Interviewer: What surface of the target does this binder cover?

Designer: The target is a DUF1320 domain-containing protein from Pseudoalteromonas. The starting minibinder, 86 residues long, lies across a mostly helical surface where threonines and asparagines sit among tyrosines and charged side chains. All structures and outcomes here are computed, and none reflects a measured affinity.

Interviewer: The target sequence is: MFVNTQHTVNTLGVNRLVDYANGRFSIGFDAQDITDNDIKTALLVTPETDIQTTVFNWFETASTNVNNTIAGYVAKLELTQAEVDASPLLGIAADLMRYELCNNDADEGLMTRRKNAMQELSKIEAGTIQIKAPSPVASGPIQTKTPSSNFDWARY

The starting binder, our first reference, is: SNASGGKLSPAELEYAEEQVAAYERIVKYILENERLSAKEKIKRLKIVIKNMKAQLQSGRAVDALLIALEKVEALVERMEAALRAQ

Predicted complex (target, then binder):
């Protein structure tokens, strides 16, 4: 698990999450302002209202997408949760959550954060940034195959 | 609310490509993991399908994710057929 809810709320800030949630769900004639309390209750306690349930589901969908994105890059490292928590992956996850939660209002700053986070993931995947000490027992035989950039669904 | 559709911006095209690539990496890892039985691989691929369907509801990267989803679904069906043939 790479997205940590408390860390994401602390990093993005409740005010930013309020702005993102209102941008997504308060558009139109039926707008009802989503409050700081709605964000805190939905994400850090337990949703009690329909709005809070909507906020929770929105955040959980974003969290699932970001976890899948990161997992695609680091799955073969077989990281423990302790290794994830001690790594830059929590910060990467929070940056990816910013983009995932924004509604149509992504600006150049959000795009740059996402691009930098994805570049860092690519470096972790390639071993340029090491977040786990190599294990002599787990290394297995070294393969000399050329990395393929294209996945061939038909081969499986 | 985000149903206006239309052309994806360059940033949204890059996002879509990266999302599909991340799912392809996950699928490749599952398929190549020698510690998983065929039955366990199918179970994990069905979770990938569930996650892709959930992401489609966000309304982002829809065309690219639909194409990738169909491929993962076809893969699972082929693997299930192979398992039944044993």
């Amino acid at each position: 698990m790479f997205v940590n809810t408390q860390h994401t709320v602390n990093t993005l800030g409740v005010n930013r999450l309020v702005d993102y949630a209102n941008g997504r769900f308060s558009i139109g004639f039926d707008a009802q302002d989503i409050t700081d309390n709605d964000i805190k209750t939905a994400l850090l306690v337990t949703p009690e209202t329909d709005i809070q349930t909507t906020v929770f589901n929105w955040f959980e969908t974003a969290s699932t997408n970001v976890n899948n994105t990161i997992a695609g890059y680091v799955a073969k490292l077989e990281l423990t949760q302790a290794e994830v928590d001690a790594s830059p992956l929590l910060g990467i996850a929070a940056d990816l959550m910013r983009y995932e939660l924004c509604n149509n209002d992504a600006d150049e700053g959000l795009m740059t954060r996402r691009k930098n986070a994805m570049q860092e993931l690519s470096k972790i995947e390639a071993g340029t940034i090491q977040i786990k000490a190599p294990s002599p027992v787990a290394s297995g035989p070294i393969q000399t195959k050329t990395p393929s950039s294209n996945f061939d669904w038909a081969r499986y | 609310s985000n149903a206006s559709g239309g052309k994806l911006s360059p940033a949204e095209l890059e996002y879509a490509e990266e999302q599909v690539a991340a799912y392809e990496r996950i699928v490749k890892y599952i398929l190549e993991n020698e510690r998983l039985s065929a039955k366990e691989k199918i179970k994990r691929l069905k979770i990938v399908i569930k996650n892709m369907k959930a992401q489609l509801q966000s309304g982002r990267a829809v065309d690219a994710l639909l194409i990738a989803l169909e491929k993962v679904e076809a893969l699972v069906e082929r693997m299930e057929a192979a398992l039944r043939a044993q």

What happens with Y29I/R60E/R78L?

Designer: Predicted binding is much weaker, and the candidate has no reliable placement. In the reference, binder Tyr29 rests against target Ala75 and Lys76 and hydrogen-bonds to Glu78, while the binder's loop residue Arg60 bonds to the backbone of target Tyr99. Neither isoleucine nor glutamate can donate those bonds, which may explain the loss. Binder Arg78 has no consistent contact.

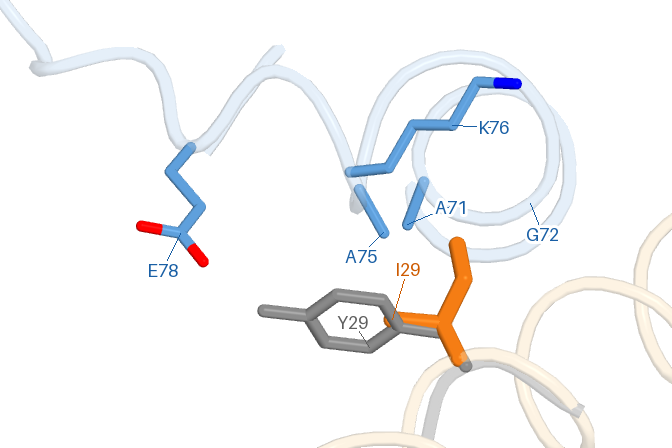
Y29I is overlaid on the earlier pose near target Ala75, Lys76 and Glu78, with the old side chain gray, the new one orange and target residues blue. Only one of the repeated predictions is pictured each time, with dashes for its possible hydrogen bonds; the text follows the consensus of the predictions, so the two can differ.

Interviewer: How about Q19R/Q55G/A61L?

Designer: This also gives much weaker predicted binding, with no dependable pose. Binder Gln19, in helix 1, ordinarily hydrogen-bonds to target Thr69, and Gln55, in helix 2, lies against target Asn65. Arginine adds bulk and charge, while glycine removes a side chain and can loosen a helix. Binder Ala61 has no lasting contact, though its replacement could contribute too.

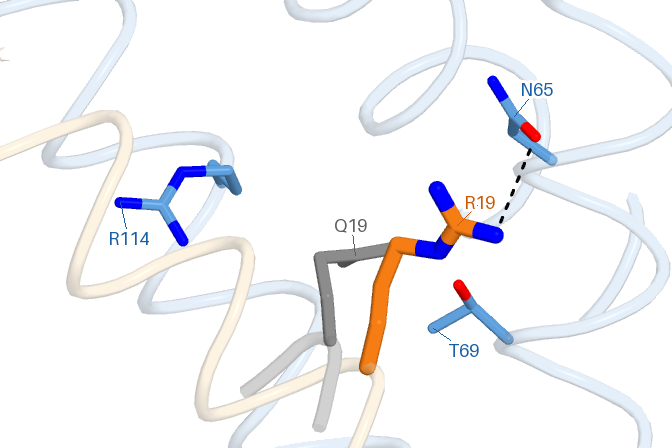
Q19R is shown with target Asn65, Thr69 and Arg114.

Interviewer: And Y15R/Q19T/A54L?

Designer: Predicted binding is again far weaker, and the placement is uncertain. Binder Tyr15, in helix 1, fits against target Tyr99, Glu100 and Arg114, bonding to Glu100. Arginine there might be repelled by target Arg114, and threonine at binder position 19 may be too short to reach target Thr69. Binder Ala54 only grazes target Thr61.

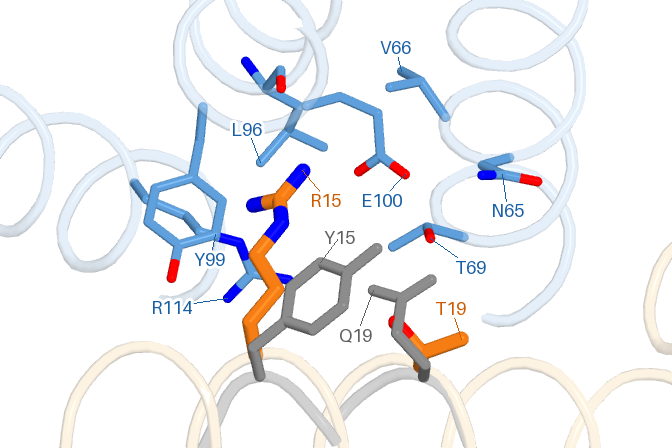
Y15R/Q19T is overlaid on the earlier pose beside target Thr69, Tyr99, Glu100 and Arg114.

Interviewer: What does A22S do?

Designer: It makes predicted binding stronger, so this candidate becomes the reference. Binder Ala22, in helix 1, simply rests on target Thr69. Serine keeps that contact, touches target Tyr73 and hydrogen-bonds to the target backbone at Asn68 and Thr69. Its hydroxyl seems to supply a polar partner while taking little extra room.

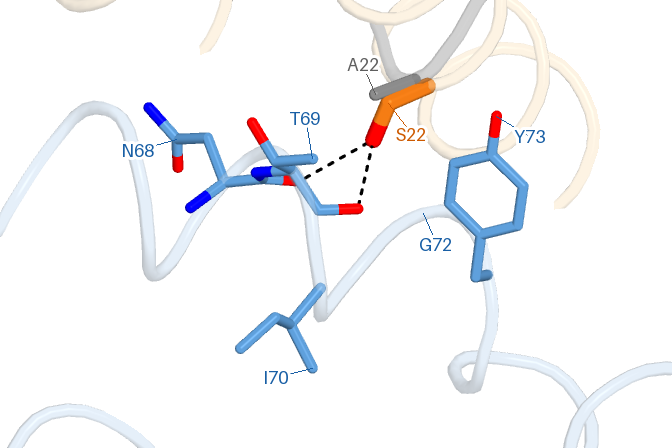
A22S is shown with target Asn68, Thr69 and Tyr73.

Interviewer: From there, what about Q19H/Y29I/Q55T?

Designer: Binding is predicted to be much weaker, with no trustworthy pose. The replacements remove the side chains that bond to target Thr69 and Glu78 and lie against Asn65. Isoleucine and threonine also branch close to the backbone, which may fit poorly here. Their separate effects are unknown.

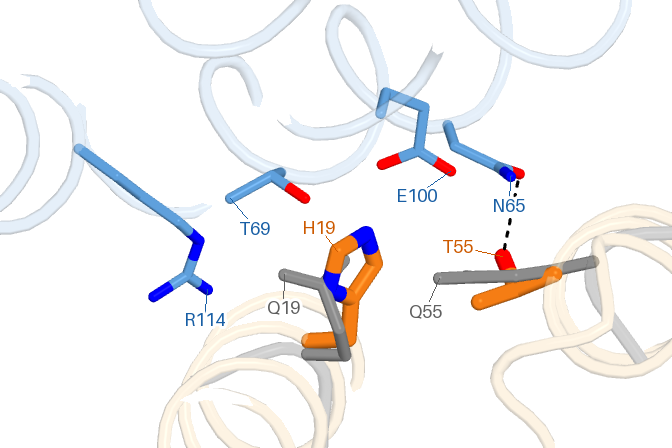
Q19H/Q55T is shown with target Asn65, Thr69, Glu100 and Arg114.

Interviewer: How does Q19R/M52I/V72A fare?

Designer: Its predicted binding is far weaker, and it finds no convincing position. In the reference, binder Val72 in helix 3 touches target Trp153, while binder Met52 has no regular partner. Losing the bond from binder Gln19 to target Thr69 is a recurring suspect, although that change always comes with others.

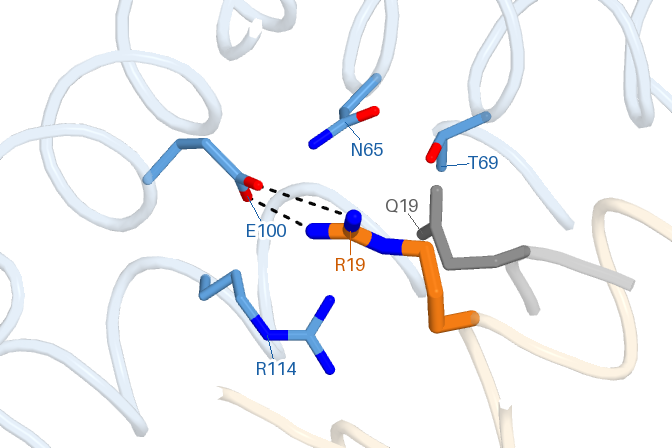
Q19R appears beside target Asn65, Thr69, Glu100 and Arg114.

Interviewer: What comes of A54K/V72A/M79R?

Designer: Stronger predicted binding, and all three replacements carry forward. In helix 2, binder Ala54 has no steady contact, whereas lysine reaches along target Thr61, forms a salt bridge with Glu60 and hydrogen-bonds to Thr64. In helix 3, binder Ala72 still touches target Trp153, and Arg79 bonds to the backbone of target Tyr156, where methionine has no partner.

Elsewhere, binder Glu24, Glu32 and Arg60 gain contacts with target Phe151, Tyr156 and Asn104, respectively. The gain could come from the lysine, from a better hold on the target's aromatic tail, or from both.

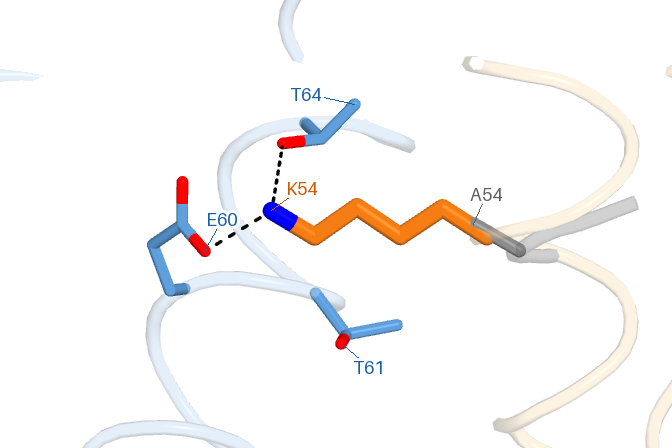
A54K is shown with target Glu60, Thr61 and Thr64.

Interviewer: And A11E/R25K/Q55N?

Designer: Predicted binding is stronger, making this the new reference. In helix 1, binder Glu11 touches target Met111 as alanine does, and Lys25 preserves arginine's contacts with target Gly72 and Tyr73 and its salt bridge to Glu125, against which it also packs. The shorter binder Asn55 adds a hydrogen bond to target Asn65.

Meanwhile, binder Tyr15 loses its packing against target Glu100, and binder Arg60 its bond to target Asn104. The shorter side chains may fit better, but no single replacement can take the credit.

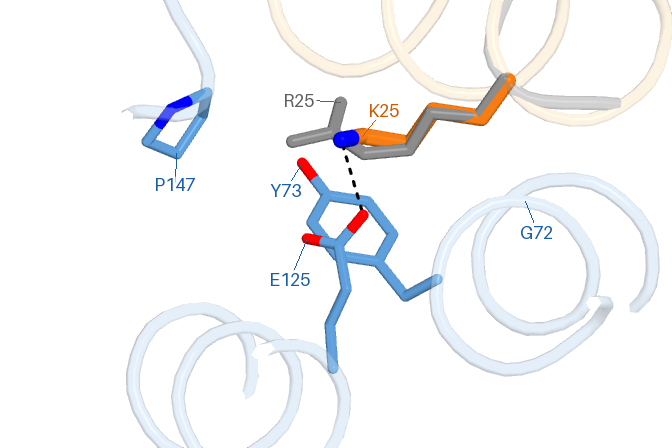
R25K is shown with target Gly72, Tyr73, Glu125 and Pro147.

Interviewer: What does E11P change?

Designer: Predicted binding stays about the same, and the reference keeps glutamate. Proline touches target Met111 too, so the charge appears dispensable. The position is near the start of helix 1, where proline is usually easier to accommodate.

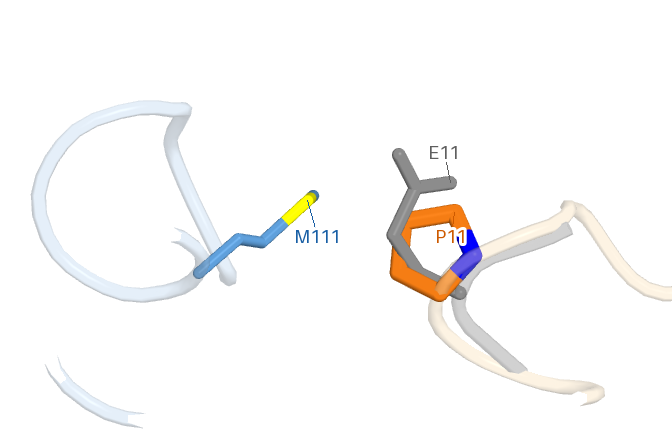
E11P is shown beside target Met111.

Interviewer: How about G5A/K25R/K54S?

Designer: That candidate has much weaker predicted binding. Binder Lys54 lies against target Thr61 and Thr64 and bonds to the latter, but serine only brushes this patch. Binder Arg25 retains the salt bridge to target Glu125, and binder loop position 5 has no stable contact either way. The lost reach at position 54 is the likeliest explanation.

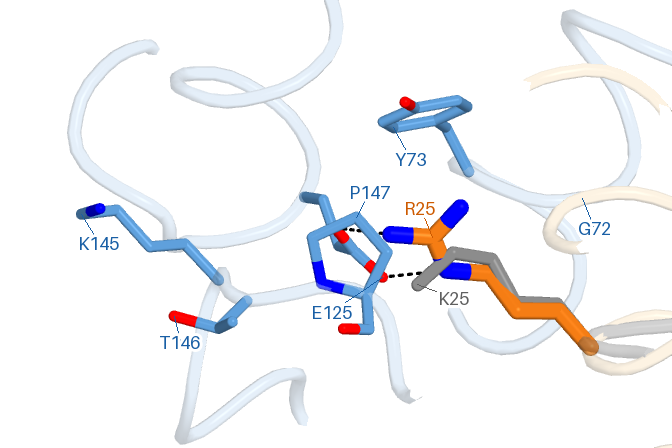
K25R is shown with target Gly72, Tyr73, Glu125 and Pro147.

Interviewer: What about S22A/E24Q/K25R?

Designer: Predicted binding is weaker. Binder Ala22 gives up serine's bond to the backbone of target Thr69 and its contact with Tyr73. Binder Gln24, in helix 1, stays against target Phe151 and Trp153 but lacks glutamate's hydrogen bond to Trp153. Binder Arg25 actually adds a bond to target Tyr73 and a contact with Pro147, so the losses at the other two positions seem the more plausible cause.

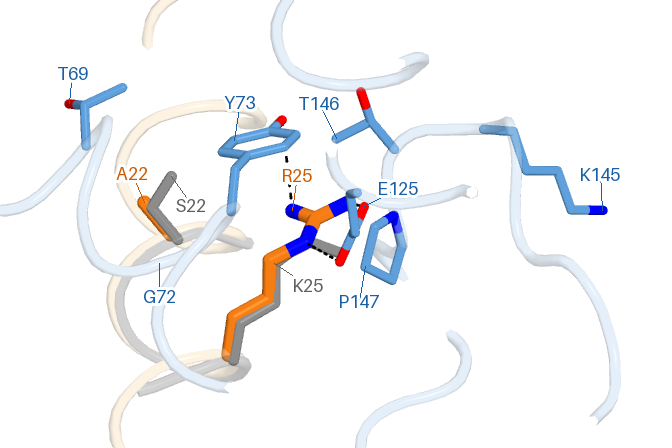
S22A/K25R is shown with target Thr69, Tyr73, Glu125 and Pro147.

Interviewer: And L75F?

Designer: It leaves predicted binding weaker. Leucine and phenylalanine at this helix 3 position both contact target Trp153 and Tyr156, and the candidate even regains contacts elsewhere. The contacts don't explain the result, though the rigid ring may fit less comfortably.

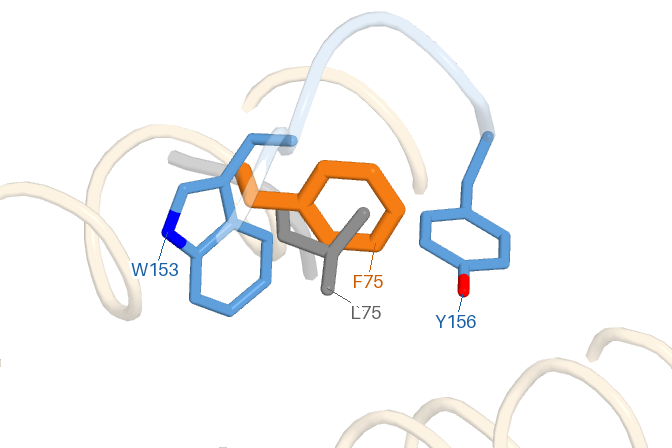
L75F is shown with target Trp153 and Tyr156.

Interviewer: What happens with I26M/N51Y/R60S?

Designer: Far weaker binding is predicted, and the pose is unresolved. Binder Ile26, in helix 1, normally sits over target Asn68, Ala71 and Gly72. Binder Asn51, in helix 2, touches target Thr64 and bonds to Asn68, where tyrosine may be too large. Serine probably cannot reproduce binder Arg60's bonds to the target backbone at Tyr99 and Cys102. Any of these could matter.

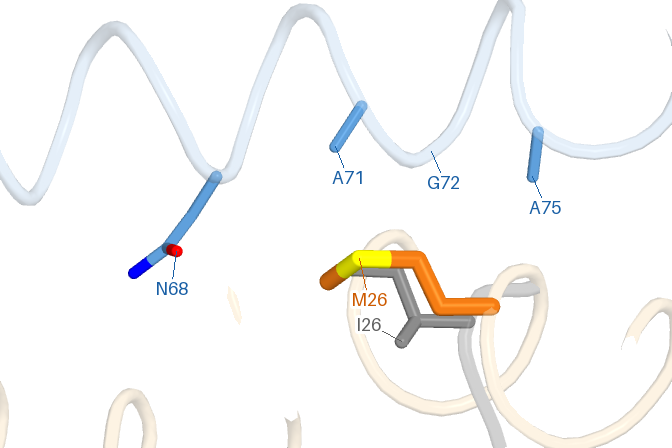
I26M is shown with target Asn68, Ala71, Gly72 and Ala75.

Interviewer: How does Y15F/E18R/K71M come out?

Designer: Much weaker in predicted binding, without a credible placement. Phenylalanine lacks the hydroxyl with which binder Tyr15 bonds to target Glu100. Binder Glu18, in helix 1, touches target Met118 and forms a salt bridge with Arg114, so reversing its charge probably brings repulsion. Binder Lys71, in helix 3, lies against target Trp153, and its replacement may add to the effect.

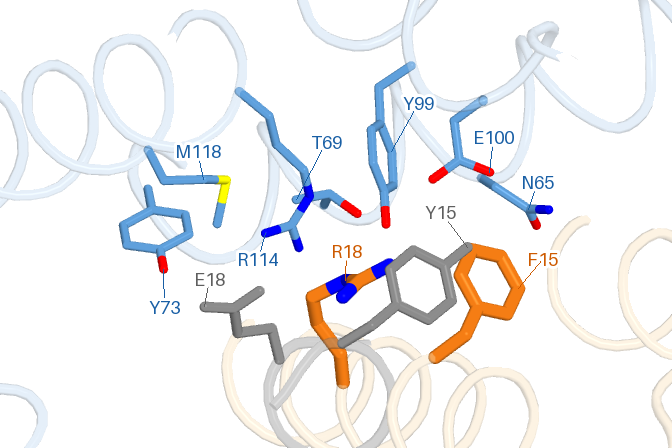
Y15F/E18R is shown with target Tyr99, Glu100, Arg114 and Met118.

Interviewer: What about K25R/K54A/E70R?

Designer: Predicted binding is much weaker. Binder Ala54 scarcely reaches target Thr61 and loses lysine's hold on Thr64. Binder Arg25 keeps the salt bridge to target Glu125, and position 70 in the binder's helix 3 has no persistent contact before or after. As with serine, shortening position 54 looks costly.

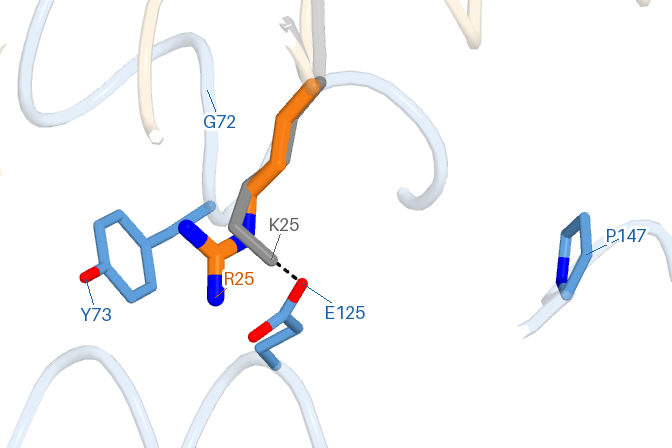
K25R appears beside target Gly72, Tyr73, Glu125 and Pro147.

Interviewer: And L31S/K54S/N55G?

Designer: Here too, predicted binding is far weaker. Binder Leu31 in helix 1 touches target Tyr156, Lys54 holds target Thr61 and Thr64, and Asn55 bonds to target Asn65. None of their smaller replacements keeps a steady contact. The binder shifts, its Ile26 leaves target Asn68, and its Arg60 trades backbone bonds for a salt bridge with target Glu100. Together, the removed side chains appear to keep the binder aligned.

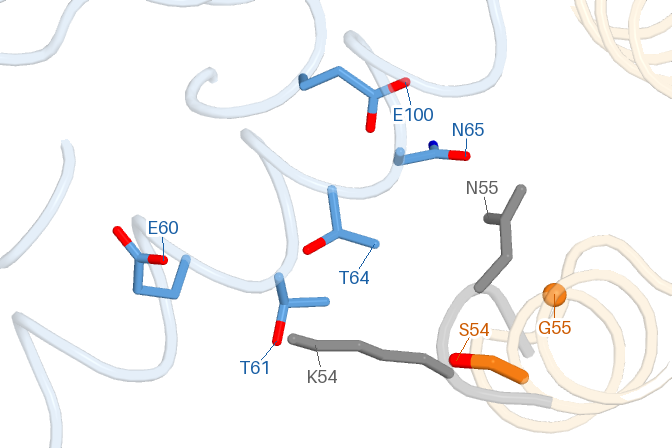
K54S/N55G is shown with target Glu60, Thr61, Thr64 and Asn65.

Interviewer: What does E32W do?

Designer: This single replacement makes predicted binding much weaker. Binder Glu32, late in helix 1, hydrogen-bonds to target Tyr156, whereas tryptophan finds no lasting partner. Binder Lys25 also loses contact with target Tyr73, and binder Tyr29 with target Glu78. The glutamate may therefore help seat this whole stretch of helix.

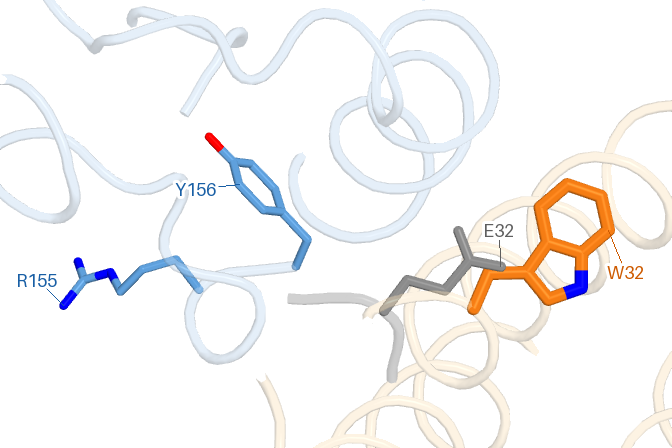
E32W is shown with target Arg155 and Tyr156.

Interviewer: Which design is best overall?

Designer: The reference carrying A11E/A22S/R25K/A54K/Q55N/V72A/M79R. Its predicted binding is much stronger than the starting binder's, and its interface is modelled with confidence.

Its sequence is: SNASGGKLSPEELEYAEEQVASYEKIVKYILENERLSAKEKIKRLKIVIKNMKKNLQSGRAVDALLIALEKAEALVERREAALRAQ

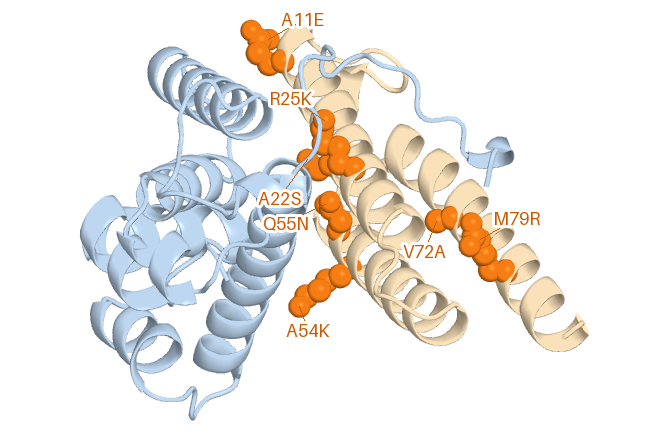
The whole final complex shows the target in pale blue and the binder in pale orange, with side chains that differ from the start as orange spheres.

Interviewer: So what does this target want from a binder?

Designer: The predictions favor a first helix with well-matched polar groups: Tyr15 for target Glu100, acidic Glu18 for target Arg114, Gln19 and the small Ser22 for target Thr69, basic Lys25 for target Glu125, and Tyr29 for target Glu78. Binder Ile26 supplies nonpolar packing among them. On helix 2, they favor a long Lys54 reaching target Thr64, with asparagines at 51 and 55 for target Asn68 and Asn65. The binder's loop arginines, 35 and 60, reach target Glu78 and the backbone around Tyr99.

Against the target's aromatic tail, they favor binder Glu24 and Glu32 for hydrogen bonds, with aliphatic Val27, Leu31, Ala72 and Leu75 for packing. Single replacements directly support binder Ser22, Glu32 and Leu75, and suggest that position 11 is tolerant. The rest is inferred from contacts and combined replacements. On that basis, the predictions argue against replacing binder Gln19, shortening Lys54, reversing the charge at 18 or 60, or putting large rings at 32 or 75 just because the target is aromatic there.